A leucine on a helix, close to a cluster of acidic residues and a β-strand, lay at the centre of the site on the target, a glutaredoxin family protein from Wielerella bovis. The binder was an antibody Fv.

Target sequence: MKKSSIMLFISLAMFACSSEVSYKTEDVQALAQSVKAHEITLYGTADCIYCTQAKQWLNQNQFAFTDCDINNNAQCAAQFKHHQGYGTPLIVIQRHGKQHIMRNGFDSDEFLLALQSGK

Starting design: VH: QVQLVQSGPEVKKPGASVKVSCKASGYTITRYDISWVRQAPGQGLEWLGWIDPRDGETNYAQKFQGRVTMTTDTSTSTASMELRSLRSDDTAVYYCARIIVLEIPAEIPYIIVIFSPWGQGTLVTVSS VL: DIQMTQSPVSLSASVGDRVTITCRASQSIGRNLNWYQQKPGRAPKLLIYYASNLLTGGPSRFSGRGSETEFSLTISSLQPEDFATYYCQQTGSEPYTFGQGTKLEIK

Predicted structure:
Amino acid sequence: MKKSSIMLFISLAMFACSSEVSYKTEDVQALAQSVKAHEITLYGTADCIYCTQAKQWLNQNQFAFTDCDINNNAQCAAQFKHHQGYGTPLIVIQRHGKQHIMRNGFDSDEFLLALQSGK
Amino acid sequence: QVQLVQSGPEVKKPGASVKVSCKASGYTITRYDISWVRQAPGQGLEWLGWIDPRDGETNYAQKFQGRVTMTTDTSTSTASMELRSLRSDDTAVYYCARIIVLEIPAEIPYIIVIFSPWGQGTLVTVSS
Amino acid sequence: DIQMTQSPVSLSASVGDRVTITCRASQSIGRNLNWYQQKPGRAPKLLIYYASNLLTGGPSRFSGRGSETEFSLTISSLQPEDFATYYCQQTGSEPYTFGQGTKLEIK
Repeated sequence: MKKSSIMLFISLAMFACSSEVSYKTEDVQALAQSVKAHEITLYGTADCIYCTQAKQWLNQNQFAFTDCDINNNAQCAAQFKHHQGYGTPLIVIQRHGKQHIMRNGFDSDEFLLALQSGK
Repeated sequence: QVQLVQSGPEVKKPGASVKVSCKASGYTITRYDISWVRQAPGQGLEWLGWIDPRDGETNYAQKFQGRVTMTTDTSTSTASMELRSLRSDDTAVYYCARIIVLEIPAEIPYIIVIFSPWGQGTLVTVSS
Repeated sequence: DIQMTQSPVSLSASVGDRVTITCRASQSIGRNLNWYQQKPGRAPKLLIYYASNLLTGGPSRFSGRGSETEFSLTISSLQPEDFATYYCQQTGSEPYTFGQGTKLEIK
């Protein structure tokens, strides 16, 4: 007749004690309202699961962006090569006269930091 | 949500070794380097070094060279730091932190280096 | 190694005060300076990066400025939740080094 309450208690304590960085949805969406589609370009392909995940995150947070399919648009393919892309998604942020390139896929924390550093 | 969750507190005698673990969640651990920083009681922050989880490359602060070993296990998304030949002045809270690098292409390319997030810390007490 | 020197080491101030904390580098680091806030019993938390960039959603009363060797963190109107220790960190050259910290006490 012994209960497993210790396992649940340990899990809750670990989460409660963690230091973390999180952004409130309203703060992210307020930032998104200030960003134009031409300031964010995602280079990808139709069958790229990480591209789909990146676009899903951008859409959920109301970011406008340019979707540049490198298999179906020769100008997009040339731009991808110009940015020395070697995998998809490649994300280019052009904002406030600065450029940031995410060559190793999409990460939302890096993306938000890049948007702020451009001011 | 990105988190770094560290192993529990340790009590050690002088001359022993300690290994602190740091489990990453909410991102792929091989994407960014992990740094280790310590804080002695009532003192400031001291950088120990970093590890690149992709290939295991490390860079240790000179003070810890020869006493510290950093490793990663990508299958468990865990970084670890081992400090050997412990002394009482190694008593500190040990933190892991993720290193984010912003790449800025320009005439002379440069980077911006950011430690975020940090683990909750692991108290290591060294006493006889 | 690049030495980072903060001043003051400790500061008492009232709610609503304007507070400035300074950080000096022993050699030029460009704008490669971050500010962290640490509350008792907690990990440091990134507040400002690259001398002047406030995190998305960060309190607008915090601002950073400076370049090369001289940097400052300003709180324009001190709030009770700003009781903490503040650290600067240089990221211009390894080893990455921190200032010794500034303990901000309310009242």

All structures and effects came from computational prediction, and none was confirmed by experiment. Residues are numbered sequentially along each chain, not by an antibody scheme, and binder residues are labelled VH or VL. Each mutant was made from and compared with the working design, the best up to that point.

## VH Y110T and VL L55Y/T56Y

The mutant combining VH Y110T with VL L55Y/T56Y was predicted to bind far worse. VL T56 in CDR-L2 had rested against target Y23, D27 and Q116, while VL L55 and VH Y110 only grazed the target. No reliable pose emerged. Adjacent tyrosines may have crowded CDR-L2, but no single substitution could be blamed.

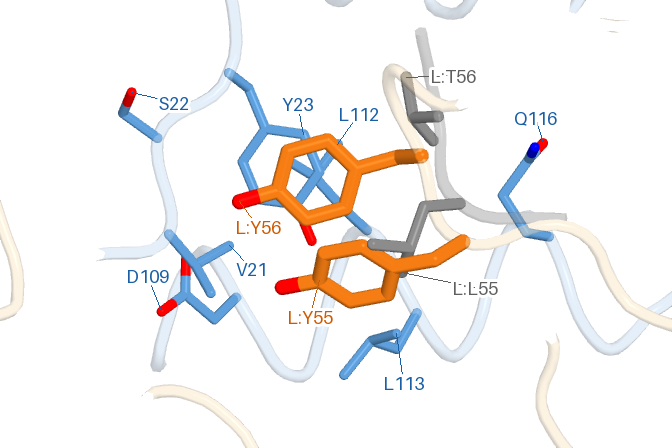
VL L55Y/T56Y laid onto the earlier pose near target Y23, L113 and Q116, with old side chains gray, new ones orange and target residues blue. The close-ups each come from a single predicted structure, whose polar contacts are dashed; the description keeps to bonds found in a majority of the models.

## VH E103Q

Predicted affinity fell with VH E103Q. This CDR-H3 glutamate had packed against target R103 and formed a salt bridge with it. Glutamine is similar in size but neutral, which suggested that the charge mattered, although the mutant could not be placed with confidence.

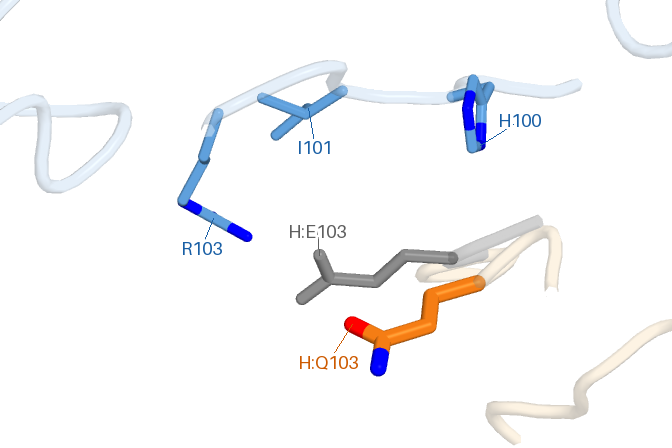
VH E103Q beside target H100, I101 and R103.

## VH R31N

VH R31N left predicted affinity about the same and was not kept. The CDR-H1 arginine had hydrogen-bonded to the backbone of target N104 and G105, packed against D107 and paired with E110. Asparagine retained only the hydrogen bond and packing at N104, so the longer reach appeared dispensable. The salt bridge from VH E103 to target R103 also disappeared, casting doubt on its loss as the whole explanation for the previous result.

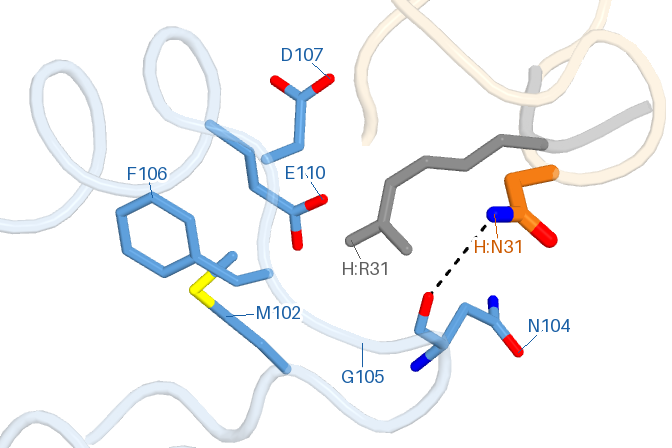
VH R31N near target N104, G105, D107 and E110.

## VH R98W

VH R98W was expected to reduce affinity sharply. The arginine, at the base of CDR-H3, had formed a salt bridge with target D109, and the mutant had no dependable pose. A bulky, neutral indole was probably a poor substitute for a positive charge facing this acidic patch.

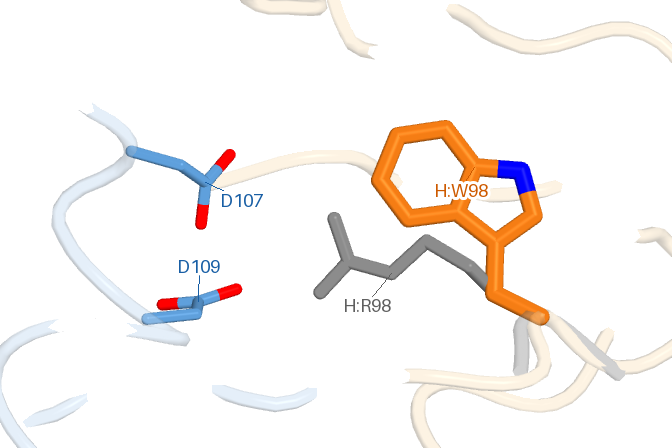
VH R98W laid onto the earlier pose beside target D107 and D109.

## VH Y27F/R31N and VL L54S

The predicted effect of VH Y27F/R31N with VL L54S was neutral, and the working design stood. Either aromatic residue at VH 27 merely brushed target D107, and VH N31 again held target N104. VL 54 bonded to target Q116 through its own backbone, which plausibly explained its tolerance of a different side chain.

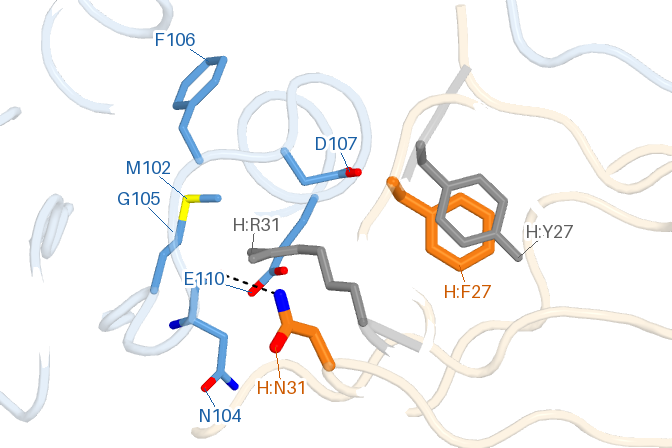
VH Y27F/R31N near target N104, D107 and E110.

## VH R31H

With VH R31H, the Fv was predicted to bind about as well as before, and the substitution was not retained. Like asparagine, histidine kept the packing and backbone hydrogen bond at target N104 while giving up G105, D107 and E110. Contact with N104 was thus common to every residue tried here.

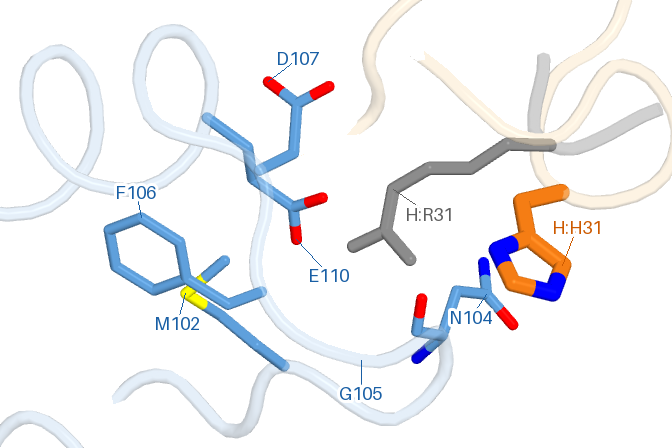
VH R31H near target N104, G105, D107 and E110.

## VH I100P/P117I and VL T56I

Combining VH I100P/P117I with VL T56I made little difference to predicted affinity, so none was carried forward. VL I56 added target V28, L31 and L112 to the threonine's contacts. VH I117 lay against target V21 and D109 instead of E20, and VH S116 gained a hydrogen bond to D109. VH P100 kept target L113 but lost E110. Gains and losses may have cancelled, though the contacts alone could not establish this.

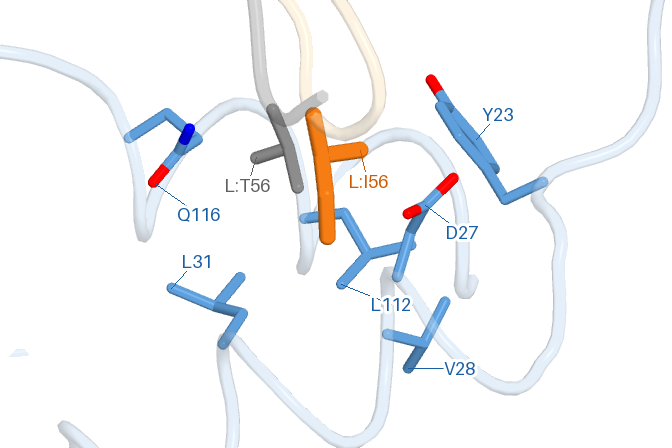
VL T56I among target Y23, D27, V28, L31, L112 and Q116.

## VH I114L

Predicted affinity fell steeply with VH I114L. The CDR-H3 isoleucine had packed against target L113, the central leucine, and no trustworthy pose was obtained after the change. Because these side chains are isomers, shape seemed a likelier cause than hydrophobicity. Branching at the β-carbon may have supported the loop's conformation.

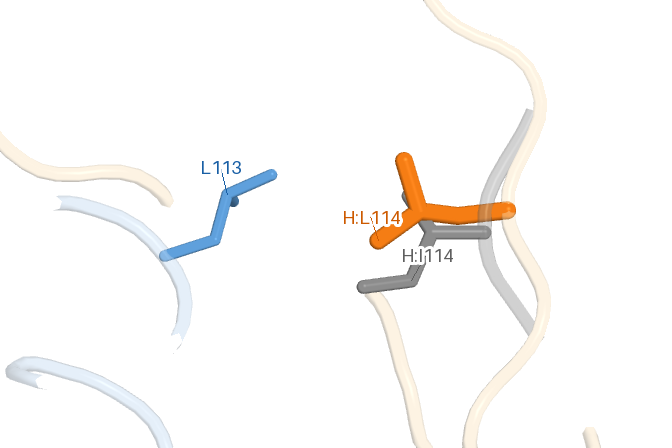
VH I114L beside target L113.

## VH S116L

VH S116L was predicted to bind better and became the working design. Serine, near the end of CDR-H3, had scarcely reached target V21, whereas leucine packed against target D109 and L113. VH I100 also gained contact with D109. Fuller nonpolar coverage of the helix probably outweighed the losses elsewhere, which included the salt bridge from VH R31 to target E110.

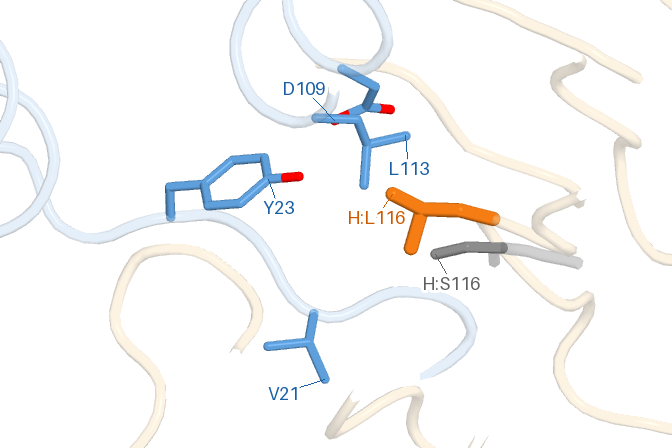
VH S116L near target V21, Y23, D109 and L113.

## VL Y49L

The predicted effect of VL Y49L was negative. This framework tyrosine had both packed against target L113 and hydrogen-bonded to its backbone, and leucine preserved only the packing. New contacts from VL L55 to target Y23 and from VL T56 to target Q116 did not compensate, suggesting that the hydroxyl or the ring positioning it was valuable.

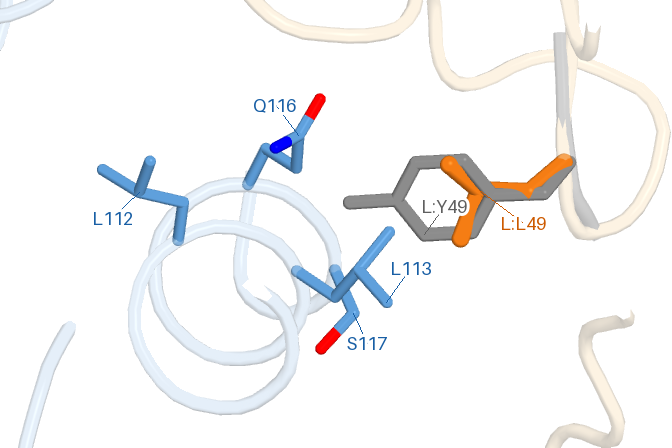
VL Y49L beside target L112, L113, Q116 and S117.

## VL Y49R

VL Y49R was predicted to bind far worse. No convincing pose remained to show what replaced the tyrosine's contacts with target L113. Arginine can donate hydrogen bonds, but its flexible, charged side chain presumably suited this nonpolar spot poorly. Neither replacement offered tyrosine's combination of a flat packing surface and a polar tip.

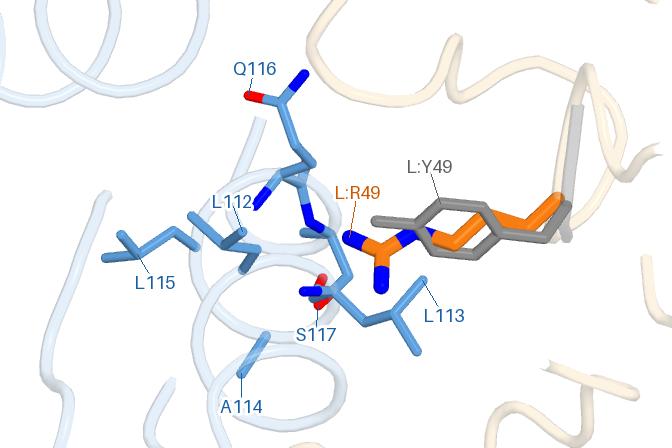
VL Y49R laid onto the earlier pose near target L112, L113, Q116 and S117.

## VH P105I

Predicted affinity rose greatly with VH P105I, which joined the working design. Proline had packed against target Q99 in the strand. Isoleucine kept that contact and added a backbone-to-backbone hydrogen bond with it. Nearby, the backbone of VH E103 bonded to target H100, and VH I104 packed against target K98. Proline lacks an amide hydrogen and restricts the backbone, so its removal probably let CDR-H3 pair with the strand.

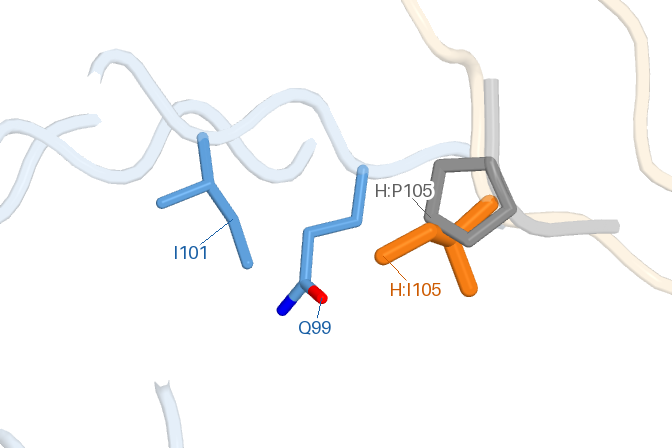
VH P105I beside target Q99 and I101.

## VH R31N/I114V and VL L55R

VH R31N/I114V with VL L55R was expected to enhance affinity, and all three substitutions were carried forward. VL L55 had packed against target V21, whereas arginine packed against target Y23 and hydrogen-bonded to it. VH N31 kept target N104 but lost a hydrogen bond to the F106 backbone. VH V114 drew back from target L113 yet, unlike the earlier leucine, preserved β-branching. The Y23 interaction was a plausible source of the gain, since VH R31N had earlier been neutral, but no mutant isolated it.

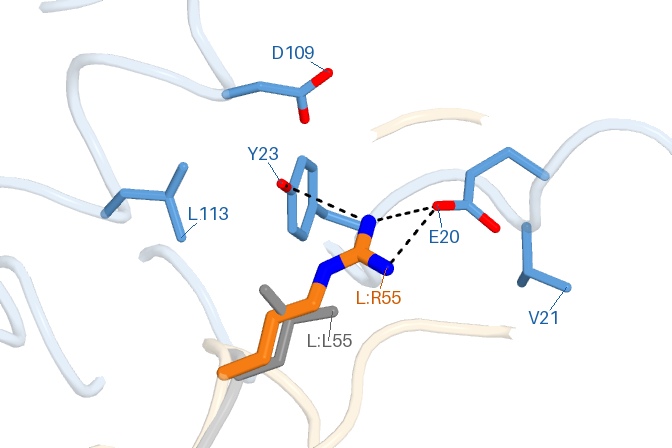
VL L55R near target E20, V21, Y23, D109 and L113.

## VH Y32R/L102G/L116I

The predicted effect of VH Y32R/L102G/L116I was strongly negative. VH R32 turned the tyrosine's hydrogen bond with target E110 into a salt bridge but lost the packing against D107. VH L102 had covered target H100, E110 and L113, whereas glycine only skimmed H100. VH I116 kept the leucine's partners, while losses elsewhere included the hydrogen bond from VL R55 to target Y23. Removing the VH L102 side chain may have left a gap and loosened the loop, though its share could not be separated.

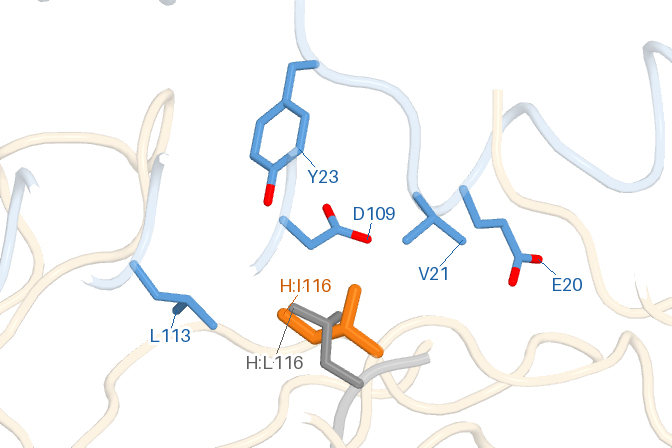
VH L116I near target V21, Y23, D109 and L113.

## Final design and preferences of the site

The best design carried VH R31N/P105I/I114V/S116L and VL L55R. It was predicted to bind far better than the starting Fv, with a confidently modelled interface.

Final design: VH: QVQLVQSGPEVKKPGASVKVSCKASGYTITNYDISWVRQAPGQGLEWLGWIDPRDGETNYAQKFQGRVTMTTDTSTSTASMELRSLRSDDTAVYYCARIIVLEIIAEIPYIIVVFLPWGQGTLVTVSS VL: DIQMTQSPVSLSASVGDRVTITCRASQSIGRNLNWYQQKPGRAPKLLIYYASNLRTGGPSRFSGRGSETEFSLTISSLQPEDFATYYCQQTGSEPYTFGQGTKLEIK

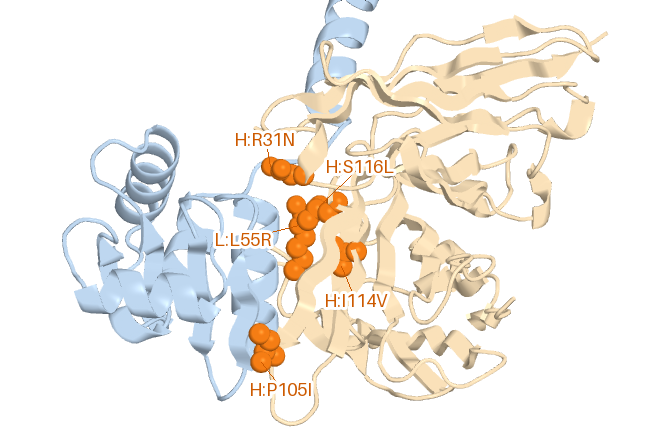
The whole final complex, with the target pale blue, the binder pale orange and side chains that differ from the start as orange spheres.

The predictions favored nonpolar cover around target L113, supplied by VH I100, L102 and L116, together with a tyrosine at VL 49 that also bonded to the helix backbone. At the acidic patch they favored arginine at VH 98, which ended up paired with target D107 and D109, while VH Y32 bonded to E110. Along target K98 to H100, they favored a CDR-H3 backbone free to form hydrogen bonds, with isoleucine over proline at VH 105. Glutamate was preferred to glutamine at VH 103, although its salt bridge was absent from the final model. A β-branched residue at VH 114 and arginine at VL 55 were more tentative preferences, and VH 31 accepted several polar residues that reached target N104.

The predictions argued against tryptophan at VH 98, leucine at VH 114, and leucine or arginine at VL 49. Glycine at VH 102 and paired tyrosines at VL 55 and 56 were also suspect, though they were tested only alongside other substitutions.